Side-chain recognition between a minibinder and a DUF4440 domain-containing protein

The starting design is a minibinder of 66 residues, with three helices, set against a DUF4440 domain-containing protein. All structures and binding effects described here come from computation, not experiment.

Target sequence: MKKTILCLLFAGLAAAGFAQSKAEQQVADAVSAWRKAMIDADKTALDGLLAAELSYGHSSGKIEDKAMLLTSISTGQSDFITMDLTEQTIKMAGKTAIVRHKLAGDIQDGGKPGNVKLLVLQIWQKQGAGWKLLARQAVRQP

Starting binder sequence: QQQHLTKKQRRRQQFREYNQEVRQKMEQFEQKQEQMNEGEQEAMEEFLKQYGYEDYQDYLKAQENF

Structure prediction before any mutation:
Amino acid sequence: MKKTILCLLFAGLAAAGFAQSKAEQQVADAVSAWRKAMIDADKTALDGLLAAELSYGHSSGKIEDKAMLLTSISTGQSDFITMDLTEQTIKMAGKTAIVRHKLAGDIQDGGKPGNVKLLVLQIWQKQGAGWKLLARQAVRQP
Amino acid sequence: QQQHLTKKQRRRQQFREYNQEVRQKMEQFEQKQEQMNEGEQEAMEEFLKQYGYEDYQDYLKAQENF
């Protein structure tokens, strides 16, 4: 009876650790898919990654909702030519993931070329079978 | 110099080259920003006008839209 109880406790601990590691990987994959959808201006892929409640903050303080961000990206008004994400951290809090990373990229704003270096916060939420971007805020890297 | 780039890939490569030119030139200007004379400041703004910016503040504002 003690041996059986110990085996169940070990199996329970291993399964819980495996599930948390899997969730972190799912969030990392969602961030990567978000990056690709933004670079490619892929409205359909982006639509599937954004929460209906999205609050998307730019370094200027401008806030876009889901419909506004989809329009800005799909029309090319805001265009990420390149996007390099570095120093990424993911902290899991139940069905919420707190992601931070540095973003460096070449951009075009209304077709005019520019370059950004940003510190970014993203909040991802598990909604159904997938992870959705719930909130984002960027600030210029000093 | 890939001769088999698609139309979309060719456009993206052209944008990267275009953006790299602006990034490199603006980095040079910004390294001297506090020490630029009037002639250098005029050259920077003429450069930016070639890429559709009204002035340096317009250039900075565009970068904040991300």

From the binder's first helix, Arg12 forms a salt bridge with target Asp79, and Arg23 forms another with target Asp106. Between them, Phe15 and Arg16 rest against target Ile81, while Asn19 hydrogen-bonds to target Gln108 and nearby backbone. Binder Val22, Tyr51 and Tyr53 gather around target Pro113. At the end of the third helix, the binder's backbone hydrogen-bonds to target His58, Ser59 and Ser60, and its terminal Phe66 lies among target Ser78, Asp79, Phe80, Ile107 and Asp109.

Each variant carries one mutation in the binder and is compared with the reference, the best design up to that point.

1. With Tyr59 to Glu, the complex is predicted to be looser than with the starting design. The tyrosine, on the third helix, only grazes target Pro113 and Gly114, yet the glutamate variant has no reliably modelled position on the target. Such light contact hardly explains the loss, though the ring may help support the binder's own fold. Tyr59 stays.

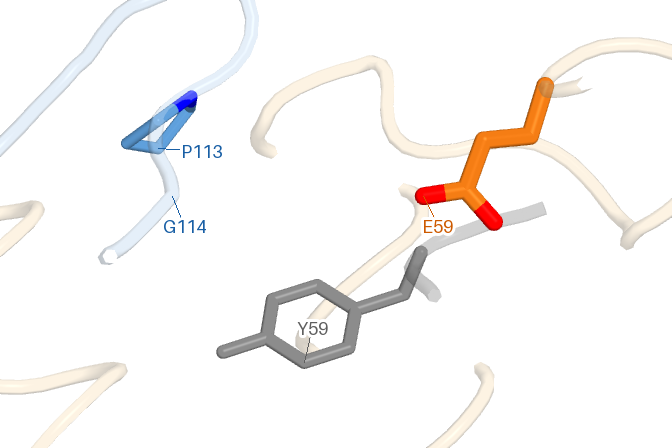
Tyr59 to Glu, overlaid on the earlier design's pose near target Pro113 and Gly114, with the old side chain gray, the new one orange and target residues blue. Only one of the repeated predictions is pictured each time, with dashes for its possible hydrogen bonds; the discussion ignores those that don't recur across predictions.

2. The expectation is that Asp58 to Gln leaves binding about unchanged. The aspartate, also on the third helix, forms a salt bridge with target Lys112, whereas the neutral glutamine merely brushes that lysine. The ion pair seems to contribute little, as is common where water competes for both charges. The reference keeps Asp58.

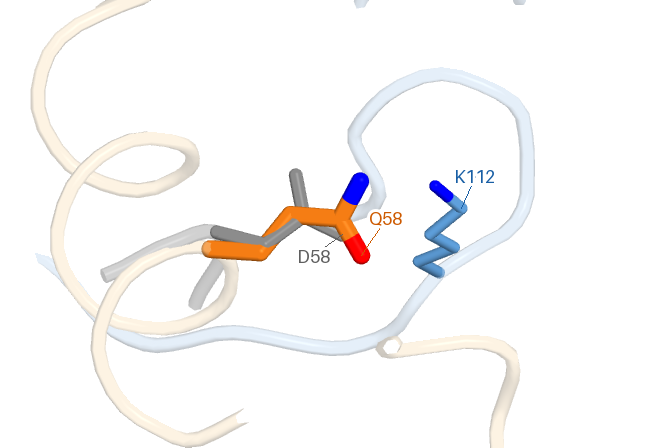
Asp58 to Gln, beside target Lys112.

3. Phe15 to Ser, compared with the reference, is predicted to enhance affinity for the target. The phenylalanine, on the first helix, lies against target Ile81 and Gln108. Serine retains only the Ile81 contact, and elsewhere binder Gln63 comes to rest on target Val116. A smaller side chain may let the binder settle more comfortably against this partly polar surface. The variant becomes the reference.

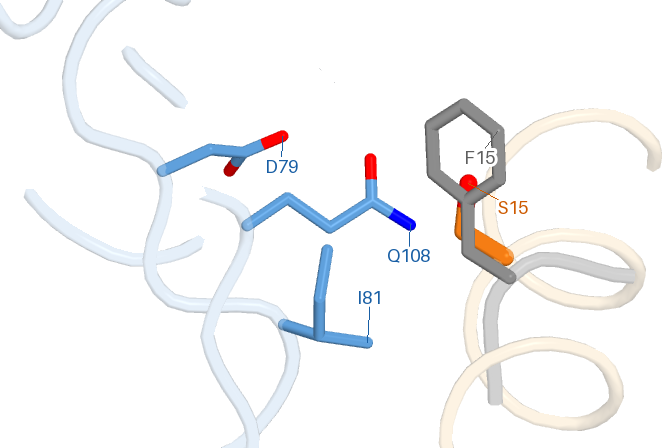
Phe15 to Ser, with target Asp79, Ile81 and Gln108.

4. The computed effect of Arg23 to Tyr is that binding gets much weaker. The arginine reaches from the first helix to lie along target Asp106 and Asn115, pairing its charge with the aspartate. With tyrosine, no dependable binding arrangement emerges. A rigid, neutral ring probably cannot replace a flexible cation at this acidic site, and Arg23 is retained.

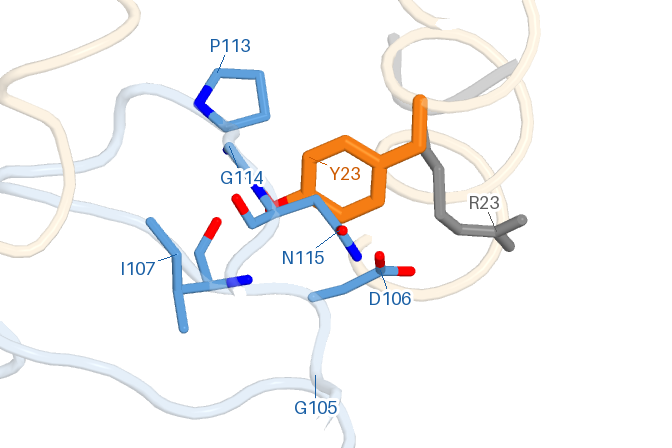
Arg23 to Tyr, overlaid on the earlier design's pose, with target residues including Asp106 and Asn115.

5. The complex formed by the target and the binder bearing Phe66 to Asp is modelled as far looser than the reference complex. The terminal ring nestles among target Ser78, Phe80, Ile107 and Asp109, while its backbone hydrogen-bonds to target Arg136. The aspartate variant cannot be placed with confidence. Loss of the broad aromatic surface is a plausible cause, perhaps compounded by repulsion from target Asp109. The mutation is dropped.

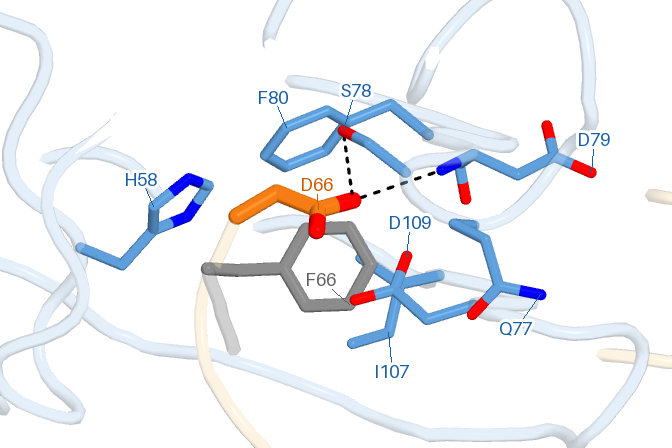
Phe66 to Asp, among target residues including Ser78, Phe80, Ile107 and Asp109.

6. The prediction is that Glu64 to Val greatly weakens binding. The glutamate, near the end of the third helix, forms a salt bridge with target Arg140, and its backbone hydrogen-bonds to target Ser59 and Ser60. The valine variant finds no convincing fit, so the cause is uncertain. Valine branches right beside the main chain and may hinder its close approach to the serines. The reference is unchanged.

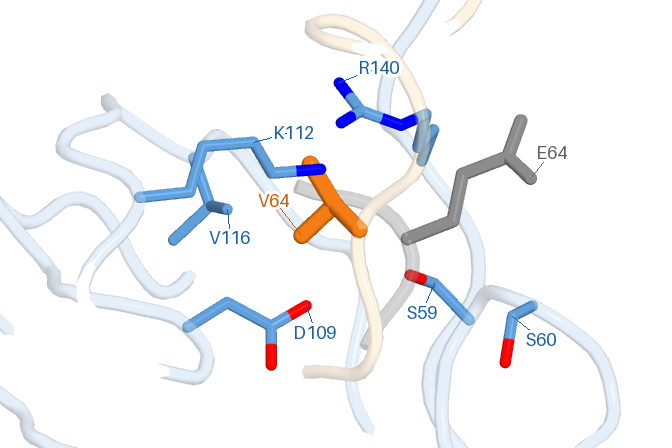
Glu64 to Val, with target residues including Ser59, Ser60 and Arg140.

7. Ala62 to Asn is predicted to reduce affinity relative to the reference. The alanine, on the third helix, sits against target Asp109. Asparagine keeps that contact and adds a hydrogen bond, and binder Asn65 also leans on the aspartate, but binder Gln63 loses its contact with target Val116. The new bond may not repay the cost of stripping water from the amide and accommodating its bulk. Ala62 stays.

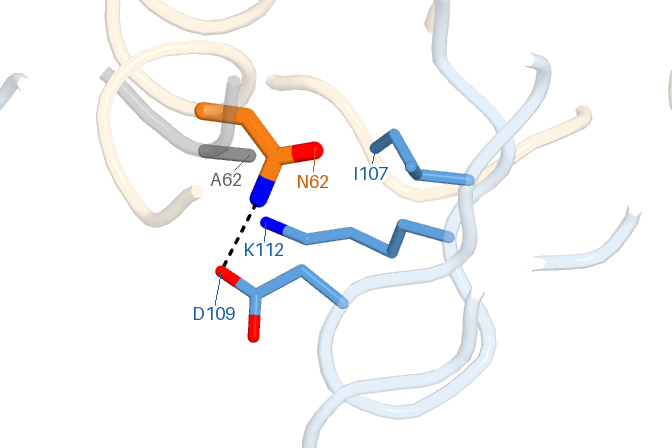
Ala62 to Asn, with target Ile107, Asp109 and Lys112.

8. The expected effect of Glu64 to Ala is that binding gets stronger. The salt bridge to target Arg140 disappears, but alanine still rests on target Ser60, and main-chain-to-main-chain hydrogen bonding now extends from that serine to target Ser59. Taken with the valine result, this suggests that backbone fit matters more here than charge, and that a small, unbranched side chain allows it. Ala64 is carried forward.

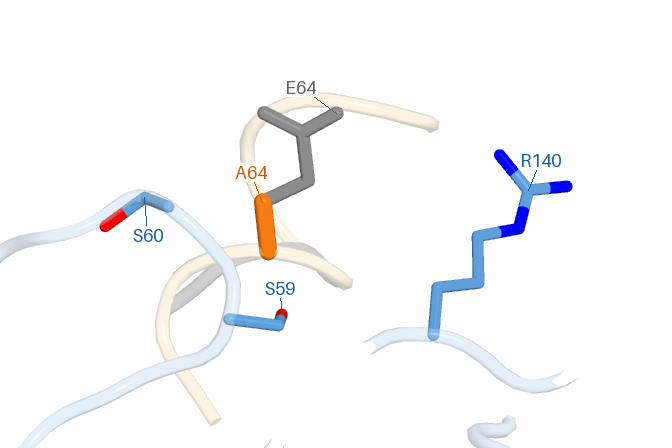
Glu64 to Ala, with target Ser59, Ser60 and Arg140.

9. With Phe66 to Ile, the complex is computed to be far looser than with the reference. The ring here spans target Ser78 to Phe80 on one side and target Ile107 to Asp109 on the other. The isoleucine variant has no trustworthy placement. Hydrophobicity alone appears insufficient, and the size and flatness of the ring probably count. Phe66 is retained.

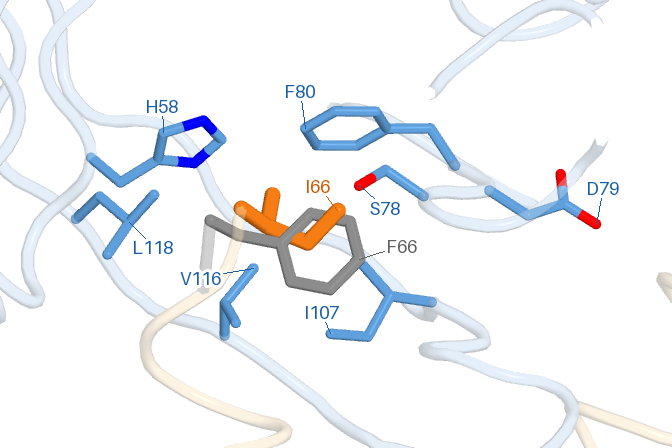
Phe66 to Ile, among target residues including Ser78, Phe80, Ile107 and Leu118.

10. The expectation is that Tyr59 to Gln sharply weakens binding. The tyrosine only skims target Pro113, Gly114 and Asn115, yet with glutamine the binder's position becomes uncertain. Since both a neutral and an acidic replacement fare poorly, the missing ring is a likelier cause than charge, although the sparse contacts do not show why. The mutation is set aside.

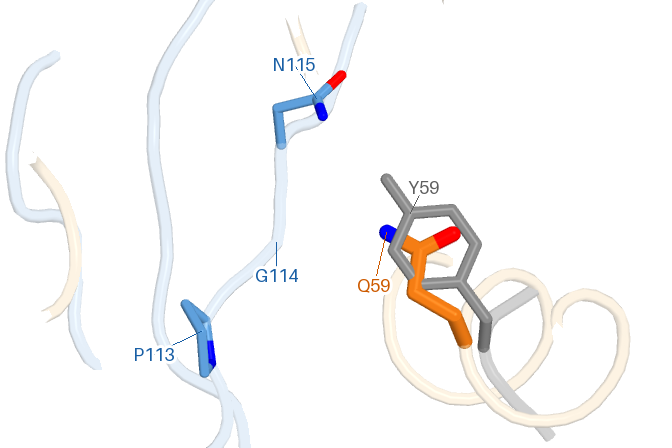
Tyr59 to Gln, with target Pro113, Gly114 and Asn115.

11. Tyr56 to Phe, compared with the reference, is predicted to reduce affinity greatly. This tyrosine on the third helix has no persistent contact with the target, but removing its hydroxyl leaves no well-defined complex. The interface contacts offer no explanation, and a role within the binder is only a possibility. Tyr56 stays.

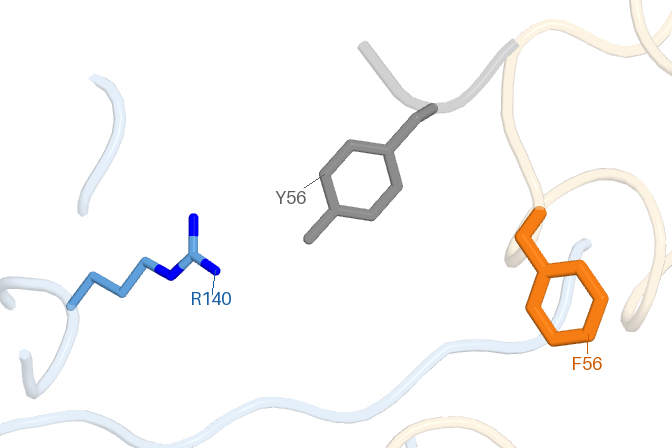
Tyr56 to Phe, overlaid on the earlier design's pose, with target Arg140.

12. The modelled effect of Ser15 to Phe is that binding gets weaker. The restored ring lies against target Gln108, in place of the serine's contact with target Ile81, and binder Ala64 loses its bond to the main chain of target Ser59. As in the third variant, bulk here seems to affect how the far end of the binder is seated. The reference keeps Ser15.

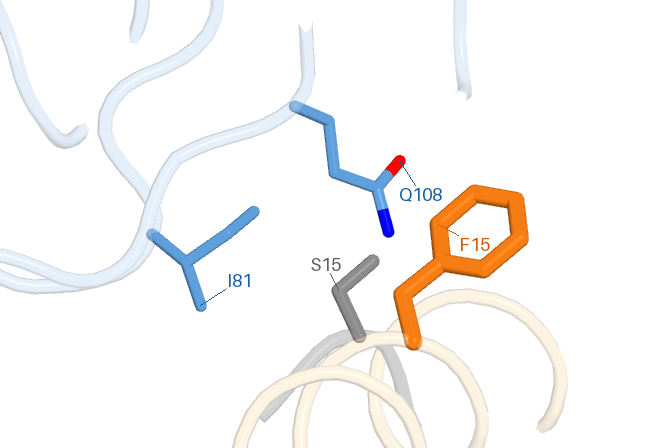
Ser15 to Phe, with target Ile81 and Gln108.

13. The binder bearing Gln63 to Ile is predicted to form a tighter complex than the reference does. The glutamine, on the third helix, touches target Asn115 and Val116 and hydrogen-bonds to the backbone of the former. Isoleucine keeps only the Val116 contact, but binder Tyr59 now bonds to that backbone and rests on target Gly114. The gain plausibly comes from matching two aliphatic side chains while the target's backbone still has a polar partner. Ile63 joins the reference.

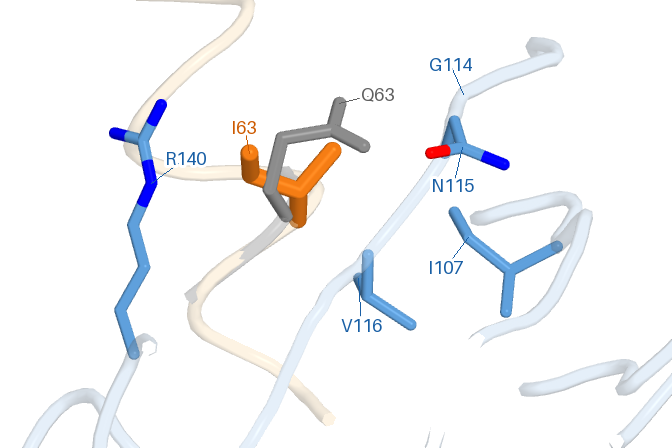
Gln63 to Ile, with target residues including Gly114, Asn115 and Val116.

14. The prediction is that Val22 to Phe strengthens binding. From the first helix, valine reaches only target Pro113, whereas the ring covers target Gly114 as well. Proline and glycine offer a shallow surface that probably suits an aromatic face. Elsewhere, new hydrogen bonds link binder Arg12, Asn65 and Phe66 to target Ile39, Ser60 and His58, respectively. Binder Ser15 leaves target Ile81, binder Asp58 loses its salt bridge, and binder Asn65 gives up its bond to target Asp109, so the benefit may not be purely local. Phe22 is carried forward.

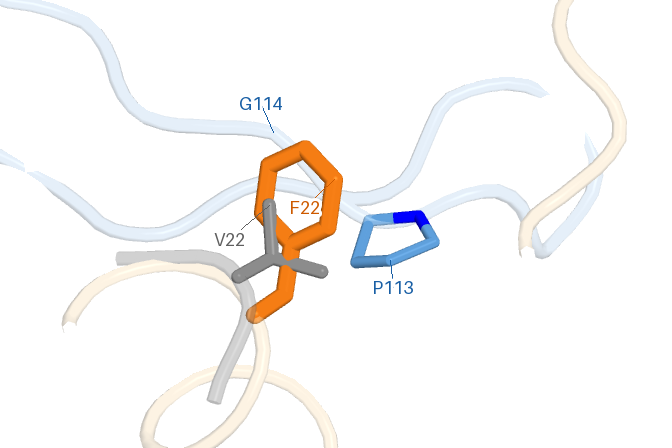
Val22 to Phe, with target Pro113 and Gly114.

15. Arg12 to Lys is predicted to roughly preserve affinity for the target. Like arginine, lysine forms a salt bridge with target Asp79 and hydrogen-bonds to the backbone of target Ile39 and Phe80. Both it and binder Ser15 also pick up contact with target Ile81, without evident benefit. Either long cation appears to serve at this site, and the reference keeps Arg12.

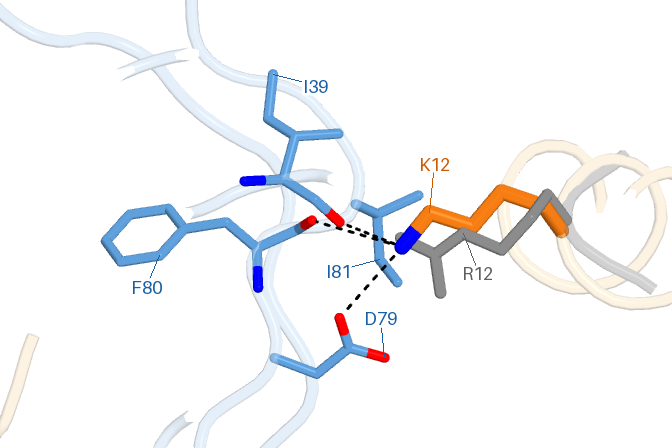
Arg12 to Lys, with target Ile39, Asp79, Phe80 and Ile81.

16. The computed effect of Phe66 to Ile, now alongside Ile63 and Phe22, is that binding gets weaker. Isoleucine keeps the contacts with target His58, Ser78, Phe80 and Ile107, trades target Asp109 for Val116, and loses the backbone hydrogen bond to target Arg136. The penalty is milder than in the ninth variant, perhaps because the rest of the interface holds the binder in place, but the ring still seems the better shape. Phe66 stays.

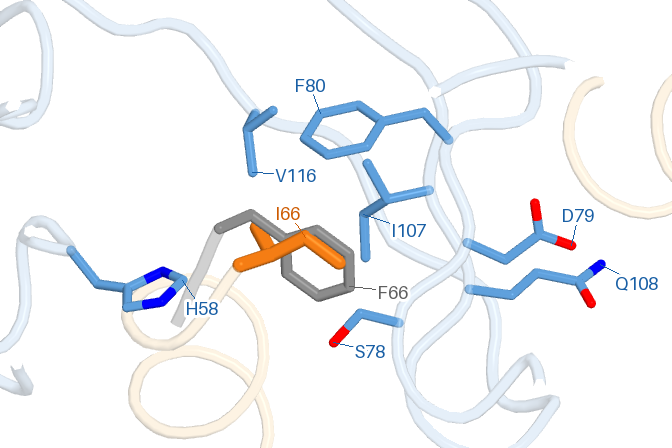
Phe66 to Ile, among target residues including His58, Ser78, Phe80, Ile107 and Val116.

The best design overall is the fourteenth variant, which combines Phe15 to Ser, Val22 to Phe, Gln63 to Ile and Glu64 to Ala. It is predicted to bind far better than the starting design, and its interface is modelled with confidence.

Final binder sequence: QQQHLTKKQRRRQQSREYNQEFRQKMEQFEQKQEQMNEGEQEAMEEFLKQYGYEDYQDYLKAIANF

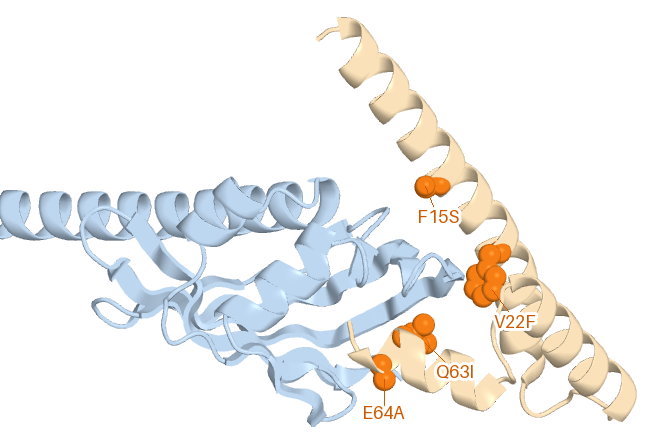
The whole final complex, with the target pale blue, the binder pale orange and the side chains that differ from the start as orange spheres.

Along the binder's first helix, the predictions favor arginine or lysine at position 12 for target Asp79, arginine at 23 for target Asp106, a small residue at 15, and an aromatic ring at 22 over target Pro113 and Gly114. Binder Asn19, Tyr51 and Tyr53 also surround that proline, though no variant tests them. Toward the binder's C terminus, they favor alanine at 62, an aliphatic side chain at 63 against target Val116, alanine at 64 where the backbone meets target Ser59 and Ser60, and phenylalanine at 66 against target Phe80 and Ile107.

They disfavor a bulky ring at binder position 15, tyrosine at 23, asparagine at 62, valine at 64, and aspartate or isoleucine at 66. They also favor keeping binder Tyr56 and Tyr59, whose replacement is costly even when they have little or no contact with the target. The salt bridges to target Lys112 and Arg140, by contrast, appear dispensable.